# Substitutions in a 93-residue minibinder against a Termititenax ATP synthase delta/epsilon subunit

## Target and site

The target was the N-terminal domain-containing protein of the ATP synthase F1 complex delta/epsilon subunit from Termititenax, part of the rotary enzyme that makes ATP. Everything reported here, structures and outcomes alike, is a plausible but untested prediction from a structural model, not a measurement.

Target sequence: MKCTLVSATEQQIETEITGIFVQAVNGELGVLTGHQPLIAKLKDNSAVRLETAAPAPKIYTVGANSFLQFAGGAAVILTQSFALKVQ

Starting binder sequence: MSAEEARRELVEAIKKVPPGQSPSEDLEVQALARRLAEAVAREKGLPPNVLEAGVEPEPDDPNVLDLFFMLRKPDGSFQAFDHLFDREGNSLN

Backbone model:
Amino acid sequence: MKCTLVSATEQQIETEITGIFVQAVNGELGVLTGHQPLIAKLKDNSAVRLETAAPAPKIYTVGANSFLQFAGGAAVILTQSFALKVQ
Amino acid sequence: MSAEEARRELVEAIKKVPPGQSPSEDLEVQALARRLAEAVAREKGLPPNVLEAGVEPEPDDPNVLDLFFMLRKPDGSFQAFDHLFDREGNSLN
């Protein structure tokens, strides 16, 4: 599946994602292929973990006021800011 | 429609969500949350561009509903809001 991270100034598209794990305000939430549509509010300054077929996930940090929308088999993360966590 | 009318419709749609299912996963609830966010924005004189809107019960008080939404401001930046209301459709903030 595809996950797009969007802020007012930049956009990043991640493809071939097998799972999306976020820190929603009411607890950790995992979205896999085939999950029903949802919209969730994320905790400020939280991690977004994107899993692929590769062993190492991609991890982003999202800033304040972040929302996850999942619909039509694709995810959009709308946020004030995001950054890839470098290992 | 007015924010009051939109809230009542949203509350009725939330009542139809089966026990154990999140309102945030119901398509009718998602559509009505957007309508309420647009109505709230209009009443407050805010920009008309609702990017996303959702609704969930507060974790600590399920009788309090949080409409969370984001607008795109004229300068291009994003602004987020939380509009709180009860299961009878009364505004709490």

The site combined target strands and loops. Target Val6, Leu38, Ile39, Phe67 and Leu78 offered greasy surface, while Gln36, Asn26, Asn65, Gln69 and Gln80 offered polar groups and Lys41 a positive charge. The binder met it with the loop before helix 2, with helix 2 itself, and with three strands. Each round below was compared with the working design, meaning the best design up to that point.

## Round 1

The substitutions were Leu27 to Val (helix 2), Leu51 to Lys (strand 1), and Phe78 to Met and Ala80 to Glu (both strand 3). Together they were predicted to be strongly harmful, and the starting design was kept. Leu27 had packed against target Pro37, Leu51 against Leu78, Phe78 against Ser7, Ala8 and Leu78, and Ala80 against Asn65. The model could not place the new version with confidence, so no replacement contacts can be described. Charged Lys51 probably suited greasy Leu78 poorly, but the four effects cannot be separated.

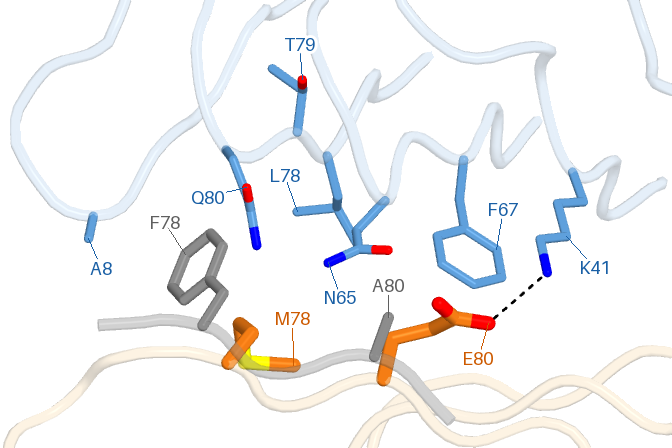
Close-up of Phe78 to Met and Ala80 to Glu, with the old side chains gray, the new ones orange, and target residues Ala8, Lys41, Asn65, Phe67, Leu78, Thr79 and Gln80 blue. Only one of the repeated predictions is pictured each time, with dashes for its possible hydrogen bonds; the discussion ignores those that don't recur across predictions.

## Round 2

Lys44 to Glu, in helix 2, was paired with Gln79 to Glu, in strand 3. The pair scored above the starting design and became the working design. Residue 44 had no lasting contact with the target before or after, and residue 79 only grazed target Gln80 in both versions. Both substitutions added negative charge, but the contacts do not explain the predicted gain.

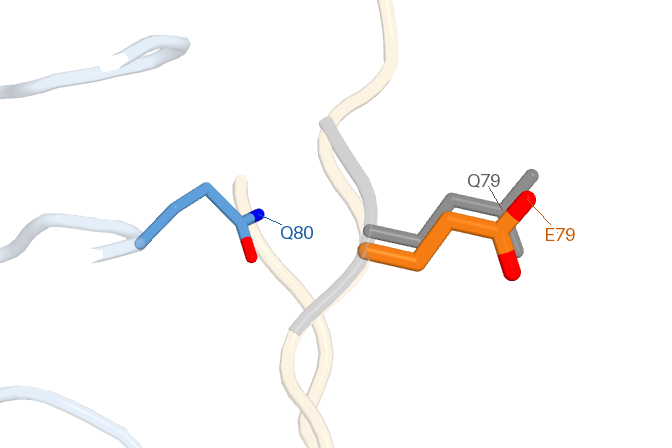
Close-up of Gln79 to Glu, with target residue Gln80.

## Round 3

This round combined Leu51 to Met and Ala53 to Pro in strand 1, Met70 to Ala in strand 2, and Gly76 to Lys in strand 3. The set was strongly disfavored by the calculation, and the working design stood. Met70 had covered target Asn65, Phe67 and Leu78, and Leu51 had also rested on Leu78; Ala53 and Gly76 had only brushed Ile39 and Ala8. No dependable arrangement was predicted afterwards. Ala70 is much smaller than Met and likely gave up greasy contact, though any of the four could have contributed.

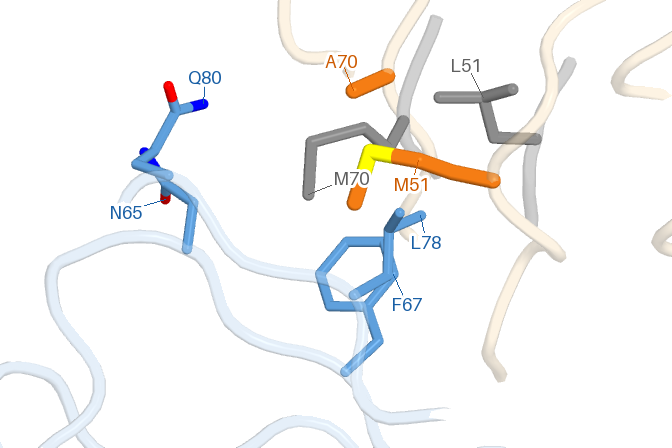
Close-up of Met70 to Ala and Leu51 to Met, the variant laid onto the earlier design's pose, with target residues Asn65, Phe67, Leu78 and Gln80.

## Round 4

Four positions changed: Glu25 to Phe and Pro47 to Val in loops, Met70 to Trp in strand 2, and Phe78 to Tyr in strand 3. The result scored far below the working design, which was retained. Glu25 had hydrogen-bonded to target Gln36 and packed on it, Met70 had covered Asn65, Phe67 and Leu78, and Phe78 had lain against Val6, Ser7, Ala8 and Leu78. Pro47 had no steady partner. The new contacts could not be resolved. Phe25 lacks the polar group that Glu25 offered Gln36, one possible reason among several.

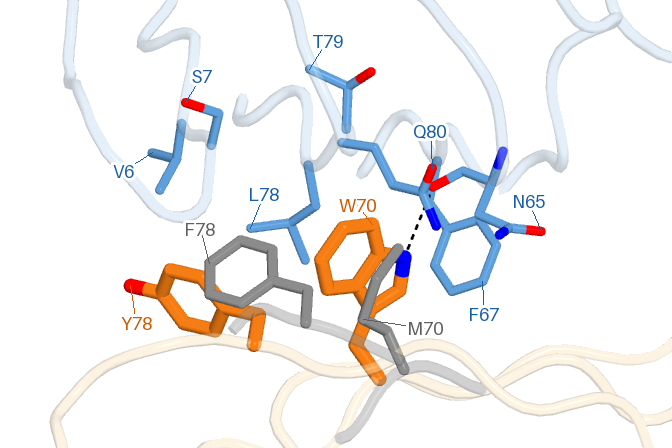
Close-up of Phe78 to Tyr and Met70 to Trp, with target residues Val6, Ser7, Asn65, Phe67, Leu78, Thr79 and Gln80.

## Round 5

Glu25 to Pro (loop), Gln30 to Asn (helix 2), Glu52 to Pro and Glu56 to Asp (both strand 1) were introduced together. They were predicted to weaken binding greatly, so none was adopted. In the working design, Glu25 bonded to target Gln36, the Gln30 side chain to the backbone of Pro37, and Glu56 to Asn26, while Glu52 packed on Phe67, Gln69 and Leu78. None of these contacts could be confirmed in the variant. Asn30 and Asp56 are shorter than the residues they replaced and may have fallen short of their partners, but the two prolines confound the comparison.

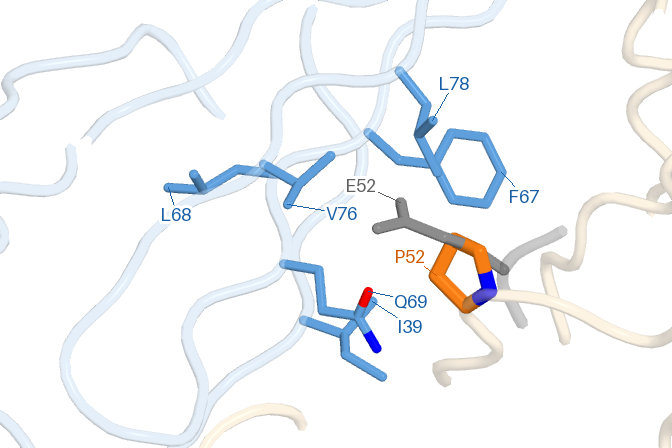
Close-up of Glu52 to Pro, with target residues Ile39, Phe67, Leu68, Gln69, Val76 and Leu78.

## Round 6

The next set was Glu25 to Arg (loop), Leu51 to Ile and Glu56 to Leu (strand 1), and Ala80 to Ser (strand 3). It was predicted to be very harmful, and the working design did not change. Glu25 had bonded to target Gln36 and Glu56 to Asn26; Leu51 had packed on Leu78 and Ala80 on Asn65. The variant had no reliable predicted placement. Leu56 cannot form a side-chain hydrogen bond, which may have left Asn26 unsatisfied, but the share of each substitution is unknown.

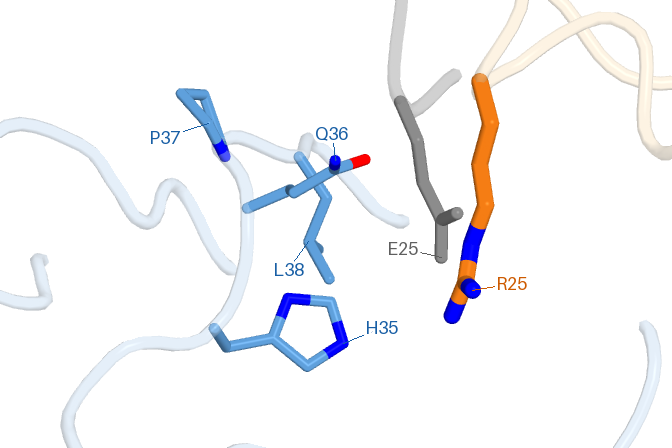
Close-up of Glu25 to Arg, with target residues His35, Gln36, Pro37 and Leu38.

## Round 7

Only two residues changed here, Glu25 to Gln in the loop and Asp66 to Ser in strand 2. The calculation placed the pair far below the working design, and it was set aside. Glu25 had hydrogen-bonded to target Gln36, and Asp66 had formed a salt bridge with Lys41. Neither contact could be traced with confidence afterwards. Ser66 has no charge with which to answer Lys41, a likely cost, although Gln25 also lost a negative charge and the two were not tested apart.

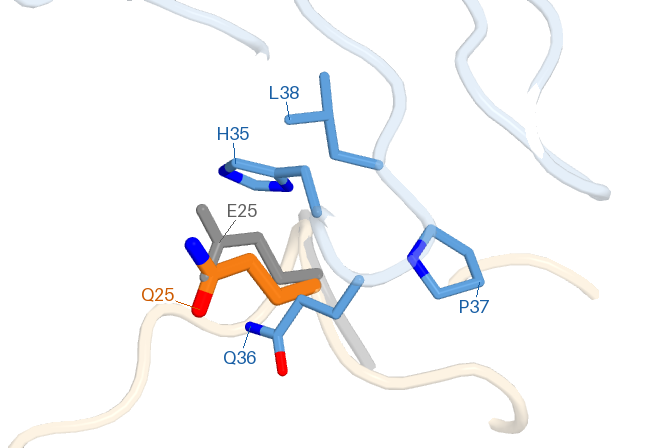
Close-up of Glu25 to Gln, the variant laid onto the earlier design's pose, with target residues His35, Gln36, Pro37 and Leu38.

## Round 8

Glu25 to Tyr (loop), Asp66 to Glu and Met70 to Ser (strand 2), and Phe78 to Ser (strand 3) made up this round. A large loss was predicted, and the working design carried on as before. Met70 and Phe78 had both covered target Leu78, with Met70 also on Asn65 and Phe67 and Phe78 also on Val6, Ser7 and Ala8. Glu25 had held Gln36, and Asp66 had held Lys41. The predicted complex became unreliable. Two small, polar serines in place of large greasy side chains offer a reasonable explanation, though not an isolated one.

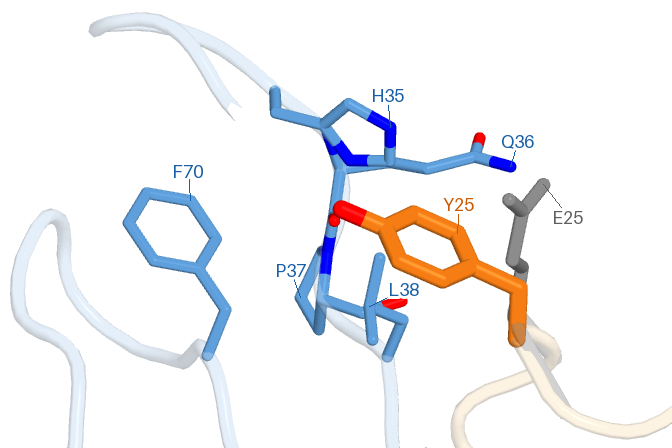
Close-up of Glu25 to Tyr, the variant laid onto the earlier design's pose, with target residues His35, Gln36, Pro37, Leu38 and Phe70.

## Round 9

Glu52 to His, in strand 1, was combined with Phe68 to Tyr, in strand 2. The pair was strongly disfavored by the calculation and was not kept. Phe68 had packed across target Ile39, Ala40, Lys41 and Phe67, and Glu52 against Phe67, Gln69 and Leu78. The model gave no trustworthy contacts for the replacements. Tyr68 keeps an aromatic ring but adds a polar hydroxyl, which may have fitted this largely greasy patch less well; His52 could equally have mattered.

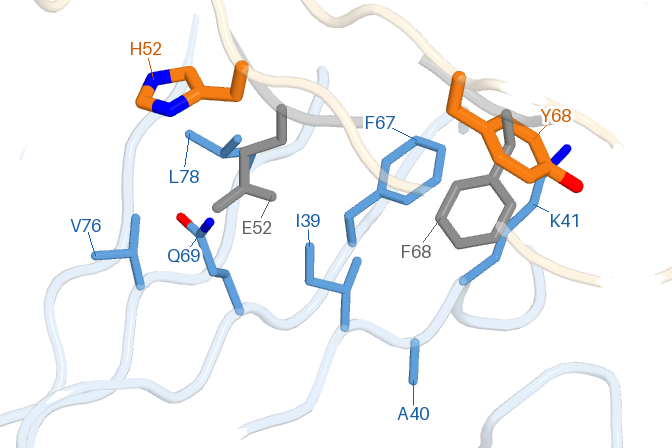
Close-up of Phe68 to Tyr and Glu52 to His, with target residues Ile39, Ala40, Lys41, Phe67, Gln69, Val76 and Leu78.

## Round 10

Glu56 to Asn (strand 1) and Phe68 to Leu (strand 2) were tried together. Their combined score fell far below that of the working design, which remained in place. Glu56 had hydrogen-bonded to target Asn26, and Phe68 had covered Ile39, Ala40, Lys41 and Phe67. Both interactions became uncertain. Leu68 is greasy but smaller and not aromatic, so it probably covered less of the patch; Asn56, shorter than Glu, may have added to the loss.

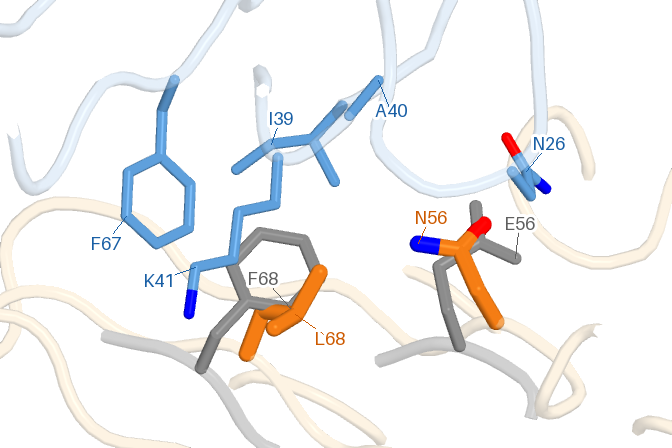
Close-up of Phe68 to Leu and Glu56 to Asn, with target residues Asn26, Ile39, Ala40, Lys41 and Phe67.

## Round 11

Two strand 1 residues were replaced, Gly54 with Ala and Glu56 with Tyr. The double substitution was predicted to weaken binding severely, and neither residue was carried forward. Gly54 had just touched target Ile39, while Glu56 had bonded to Asn26. No firm contacts were predicted for the new pair. Tyr56 is bulky and uncharged, and probably a poor stand-in for Glu beside Asn26, but added bulk at position 54 may also have counted.

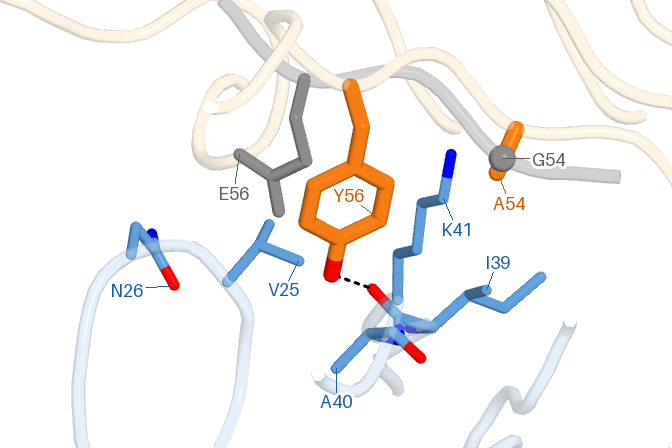
Close-up of Glu56 to Tyr and Gly54 to Ala, with target residues Val25, Asn26, Ile39, Ala40 and Lys41.

## Round 12

Ser24 to Met, in the loop before helix 2, accompanied Gly76 to Met, in strand 3. Together they were predicted to be highly harmful, leaving the working design as it was. Ser24 had made a backbone-to-backbone hydrogen bond with target Ile39, and Gly76 had lightly touched Ala8. The variant's contacts could not be assigned. Since Met also has a backbone, the loss more likely reflects two large side chains arriving where there had been little bulk.

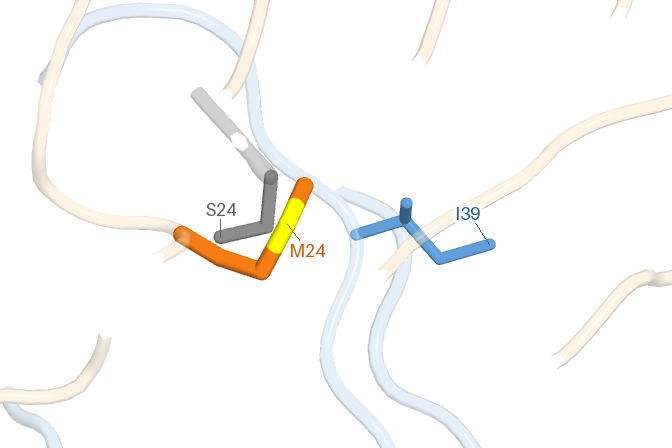
Close-up of Ser24 to Met, with target residue Ile39.

## Round 13

Phe78 to Ile and Ala80 to Gly both fell in strand 3. The pair scored far below the working design and was dropped. Phe78 had packed on target Val6, Ser7, Ala8 and Leu78 while its backbone bonded to Gln80, and Ala80 had packed on Asn65. Neither set of contacts was dependably predicted afterwards. Ile78 is greasy but lacks the aromatic ring, which suggests that greasiness alone did not suffice, with Gly80 as a possible second cause.

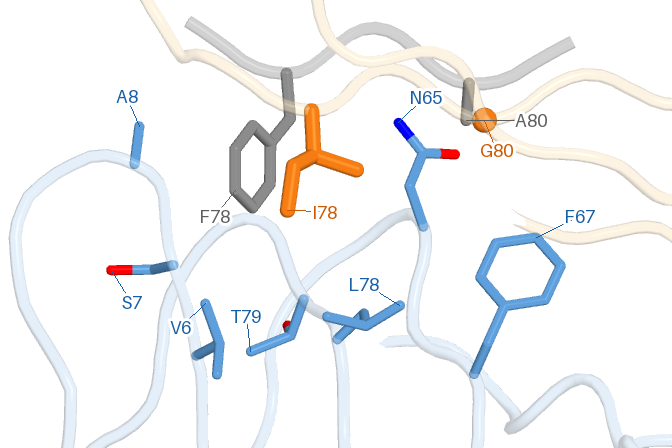
Close-up of Phe78 to Ile and Ala80 to Gly, with target residues Val6, Ser7, Ala8, Asn65, Phe67, Leu78 and Thr79.

## Round 14

Phe68 to Trp in strand 2 was joined by Phe78 to Thr in strand 3. The calculation strongly disfavored the combination, and both phenylalanines stayed. Phe68 had covered target Ile39, Ala40, Lys41 and Phe67; Phe78 had covered Val6, Ser7, Ala8 and Leu78. The variant could not be positioned reliably. Thr78 is small and partly polar, so it likely filled its patch poorly, while Trp68 may have been too large for its own.

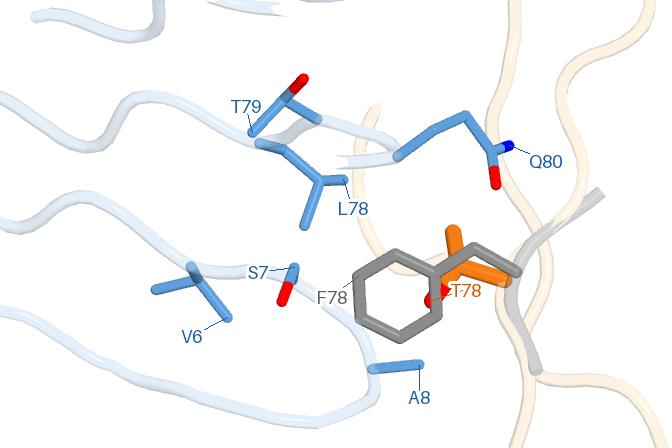
Close-up of Phe78 to Thr, the variant laid onto the earlier design's pose, with target residues Val6, Ser7, Ala8, Leu78, Thr79 and Gln80.

## Round 15

Glu52 to Ser, in strand 1, was paired with Pro74 to Glu, in a loop. The pair was predicted to be helpful, and both residues entered the working design. Glu52 had packed on target Phe67, Gln69 and Leu78; Ser52 kept the Phe67 contact and gained a hydrogen bond to Gln69. Residue 74 touched nothing steadily in either version. Some packing disappeared elsewhere: Leu51 and Phe78 on Leu78, and Met70 on Asn65. A small, uncharged polar residue may simply suit Gln69 better, but the contribution of Glu74 was not isolated.

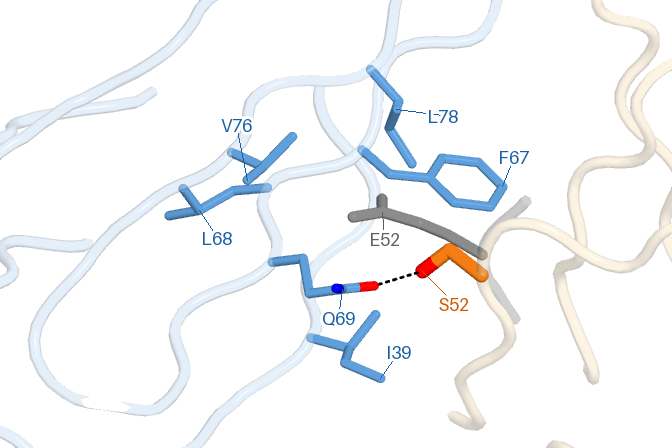
Close-up of Glu52 to Ser, with target residues Ile39, Phe67, Leu68, Gln69, Val76 and Leu78.

## Round 16

This set comprised Ser52 to Asp (strand 1), Asp66 to Glu and Met70 to Glu (strand 2), and Phe78 to Leu (strand 3). It was predicted to be severely harmful, and the working design was unchanged. Ser52 had bonded to target Gln69, Asp66 had paired with Lys41, Met70 had packed on Phe67 and Leu78, and Phe78 on Val6, Ser7 and Ala8. Those contacts could no longer be modelled with confidence. Placing charged Glu70 against Phe67 and Leu78 was probably costly, though three other changes accompanied it.

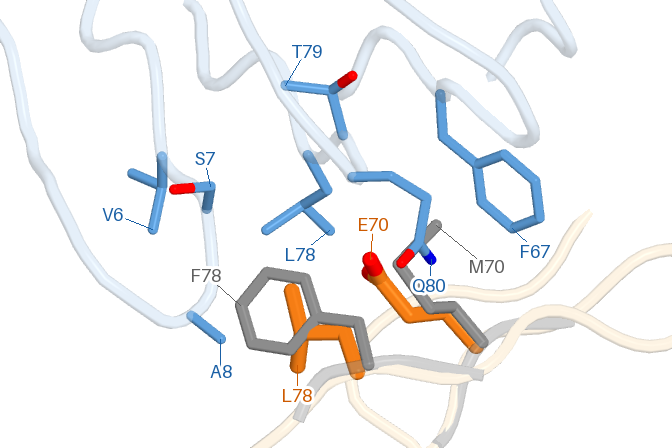
Close-up of Phe78 to Leu and Met70 to Glu, the variant laid onto the earlier design's pose, with target residues Val6, Ser7, Ala8, Phe67, Leu78, Thr79 and Gln80.

## Round 17

Leu32 to Ala, in helix 2, and Pro47 to Val, in a loop, were made together. They were predicted to be harmless, scoring about level with the working design, and were not adopted. Neither position had a steady target contact before or after, which fits the small effect. The only recorded loss was the packing of Ser52 on target Phe67.

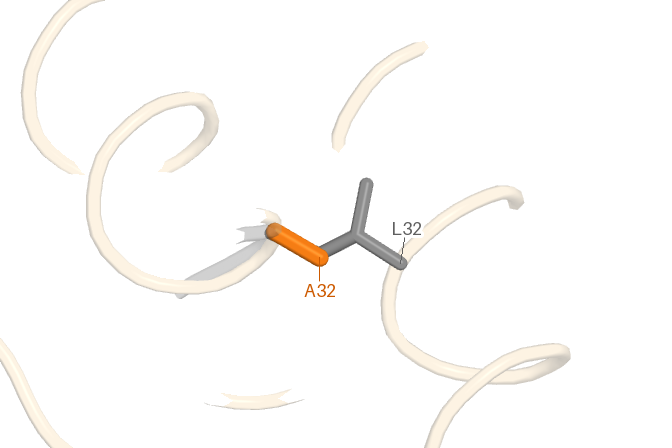
Close-up of Leu32 to Ala, with no target residue close enough to be drawn.

## Round 18

Gln21 to Met, Pro47 to Val and Glu58 to Asp, all in loops, were combined with Val40 to Ile in helix 2. The set was favored by the calculation over the working design and replaced it. Residue 21 skimmed target Gln36 in both versions, and the other three positions had no steady contact at any stage. The interface therefore gives no clear reason for the predicted improvement.

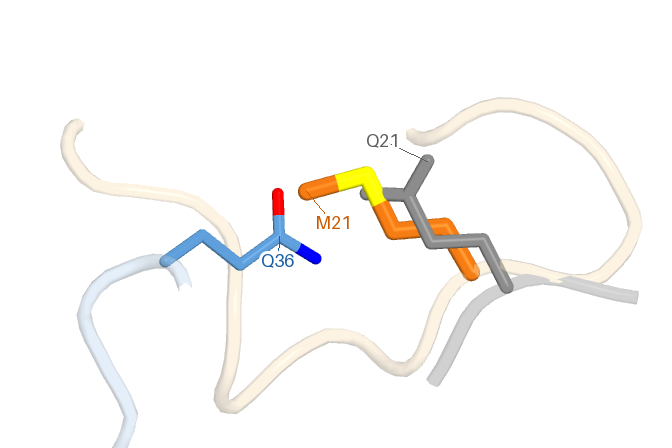
Close-up of Gln21 to Met, with target residue Gln36.

## The final design

The design from Round 18 was the best overall, and it scored far above the starting design. Its interface was predicted with confidence.

Final binder sequence: MSAEEARRELVEAIKKVPPGMSPSEDLEVQALARRLAEAIAREEGLVPNVLSAGVEPDPDDPNVLDLFFMLRKEDGSFEAFDHLFDREGNSLN

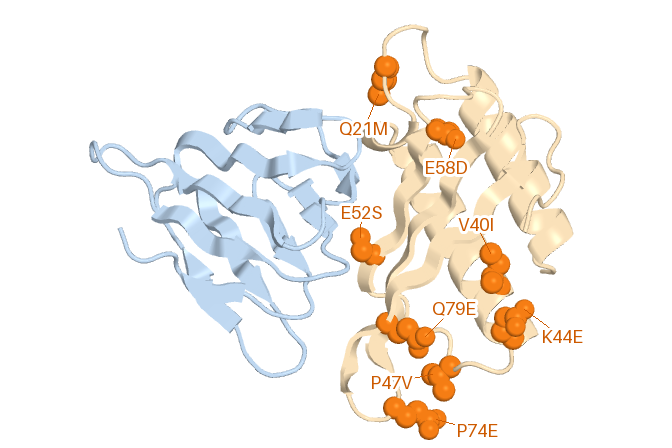
The whole final complex, with the target pale blue, the binder pale orange, and the side chains that differ from the start shown as orange spheres.

## What this target wants from a binder

The predictions favor a greasy, aromatic core. Phe68 covered target Ile39, Ala40, Lys41 and Phe67, and Phe78 covered Val6, Ser7 and Ala8. No replacement tried at either position survived, whether smaller, larger or more polar. Met70, against Phe67 and Leu78, likewise outlasted Ala, Trp, Ser and Glu. Because these substitutions always came in company, the pattern is suggestive, not proven.

Around that core, the predictions favor matched polar groups. Glu25 suited Gln36, and five different replacements all appeared in failed sets. Gln30 reached the backbone of Pro37, and Asp82 paired with Lys41, though Asp82 was never varied. Position 52 seemed to want a small, uncharged polar residue: Ser was retained, while Pro, His and Asp were not. Glu56 and Asp66 also appeared worth keeping, although their contacts were not among those listed for the final interface.

Small residues were favored where space seemed limited, notably Ser24, Gly54, Gly76 and Ala80. The predictions advise against adding bulk there, against charge facing Phe67 and Leu78, and against trading the two phenylalanines for other greasy residues. Positions without firm contacts, such as 40, 44, 47, 58 and 74, tolerated change and featured in every predicted gain, for reasons the contacts do not reveal.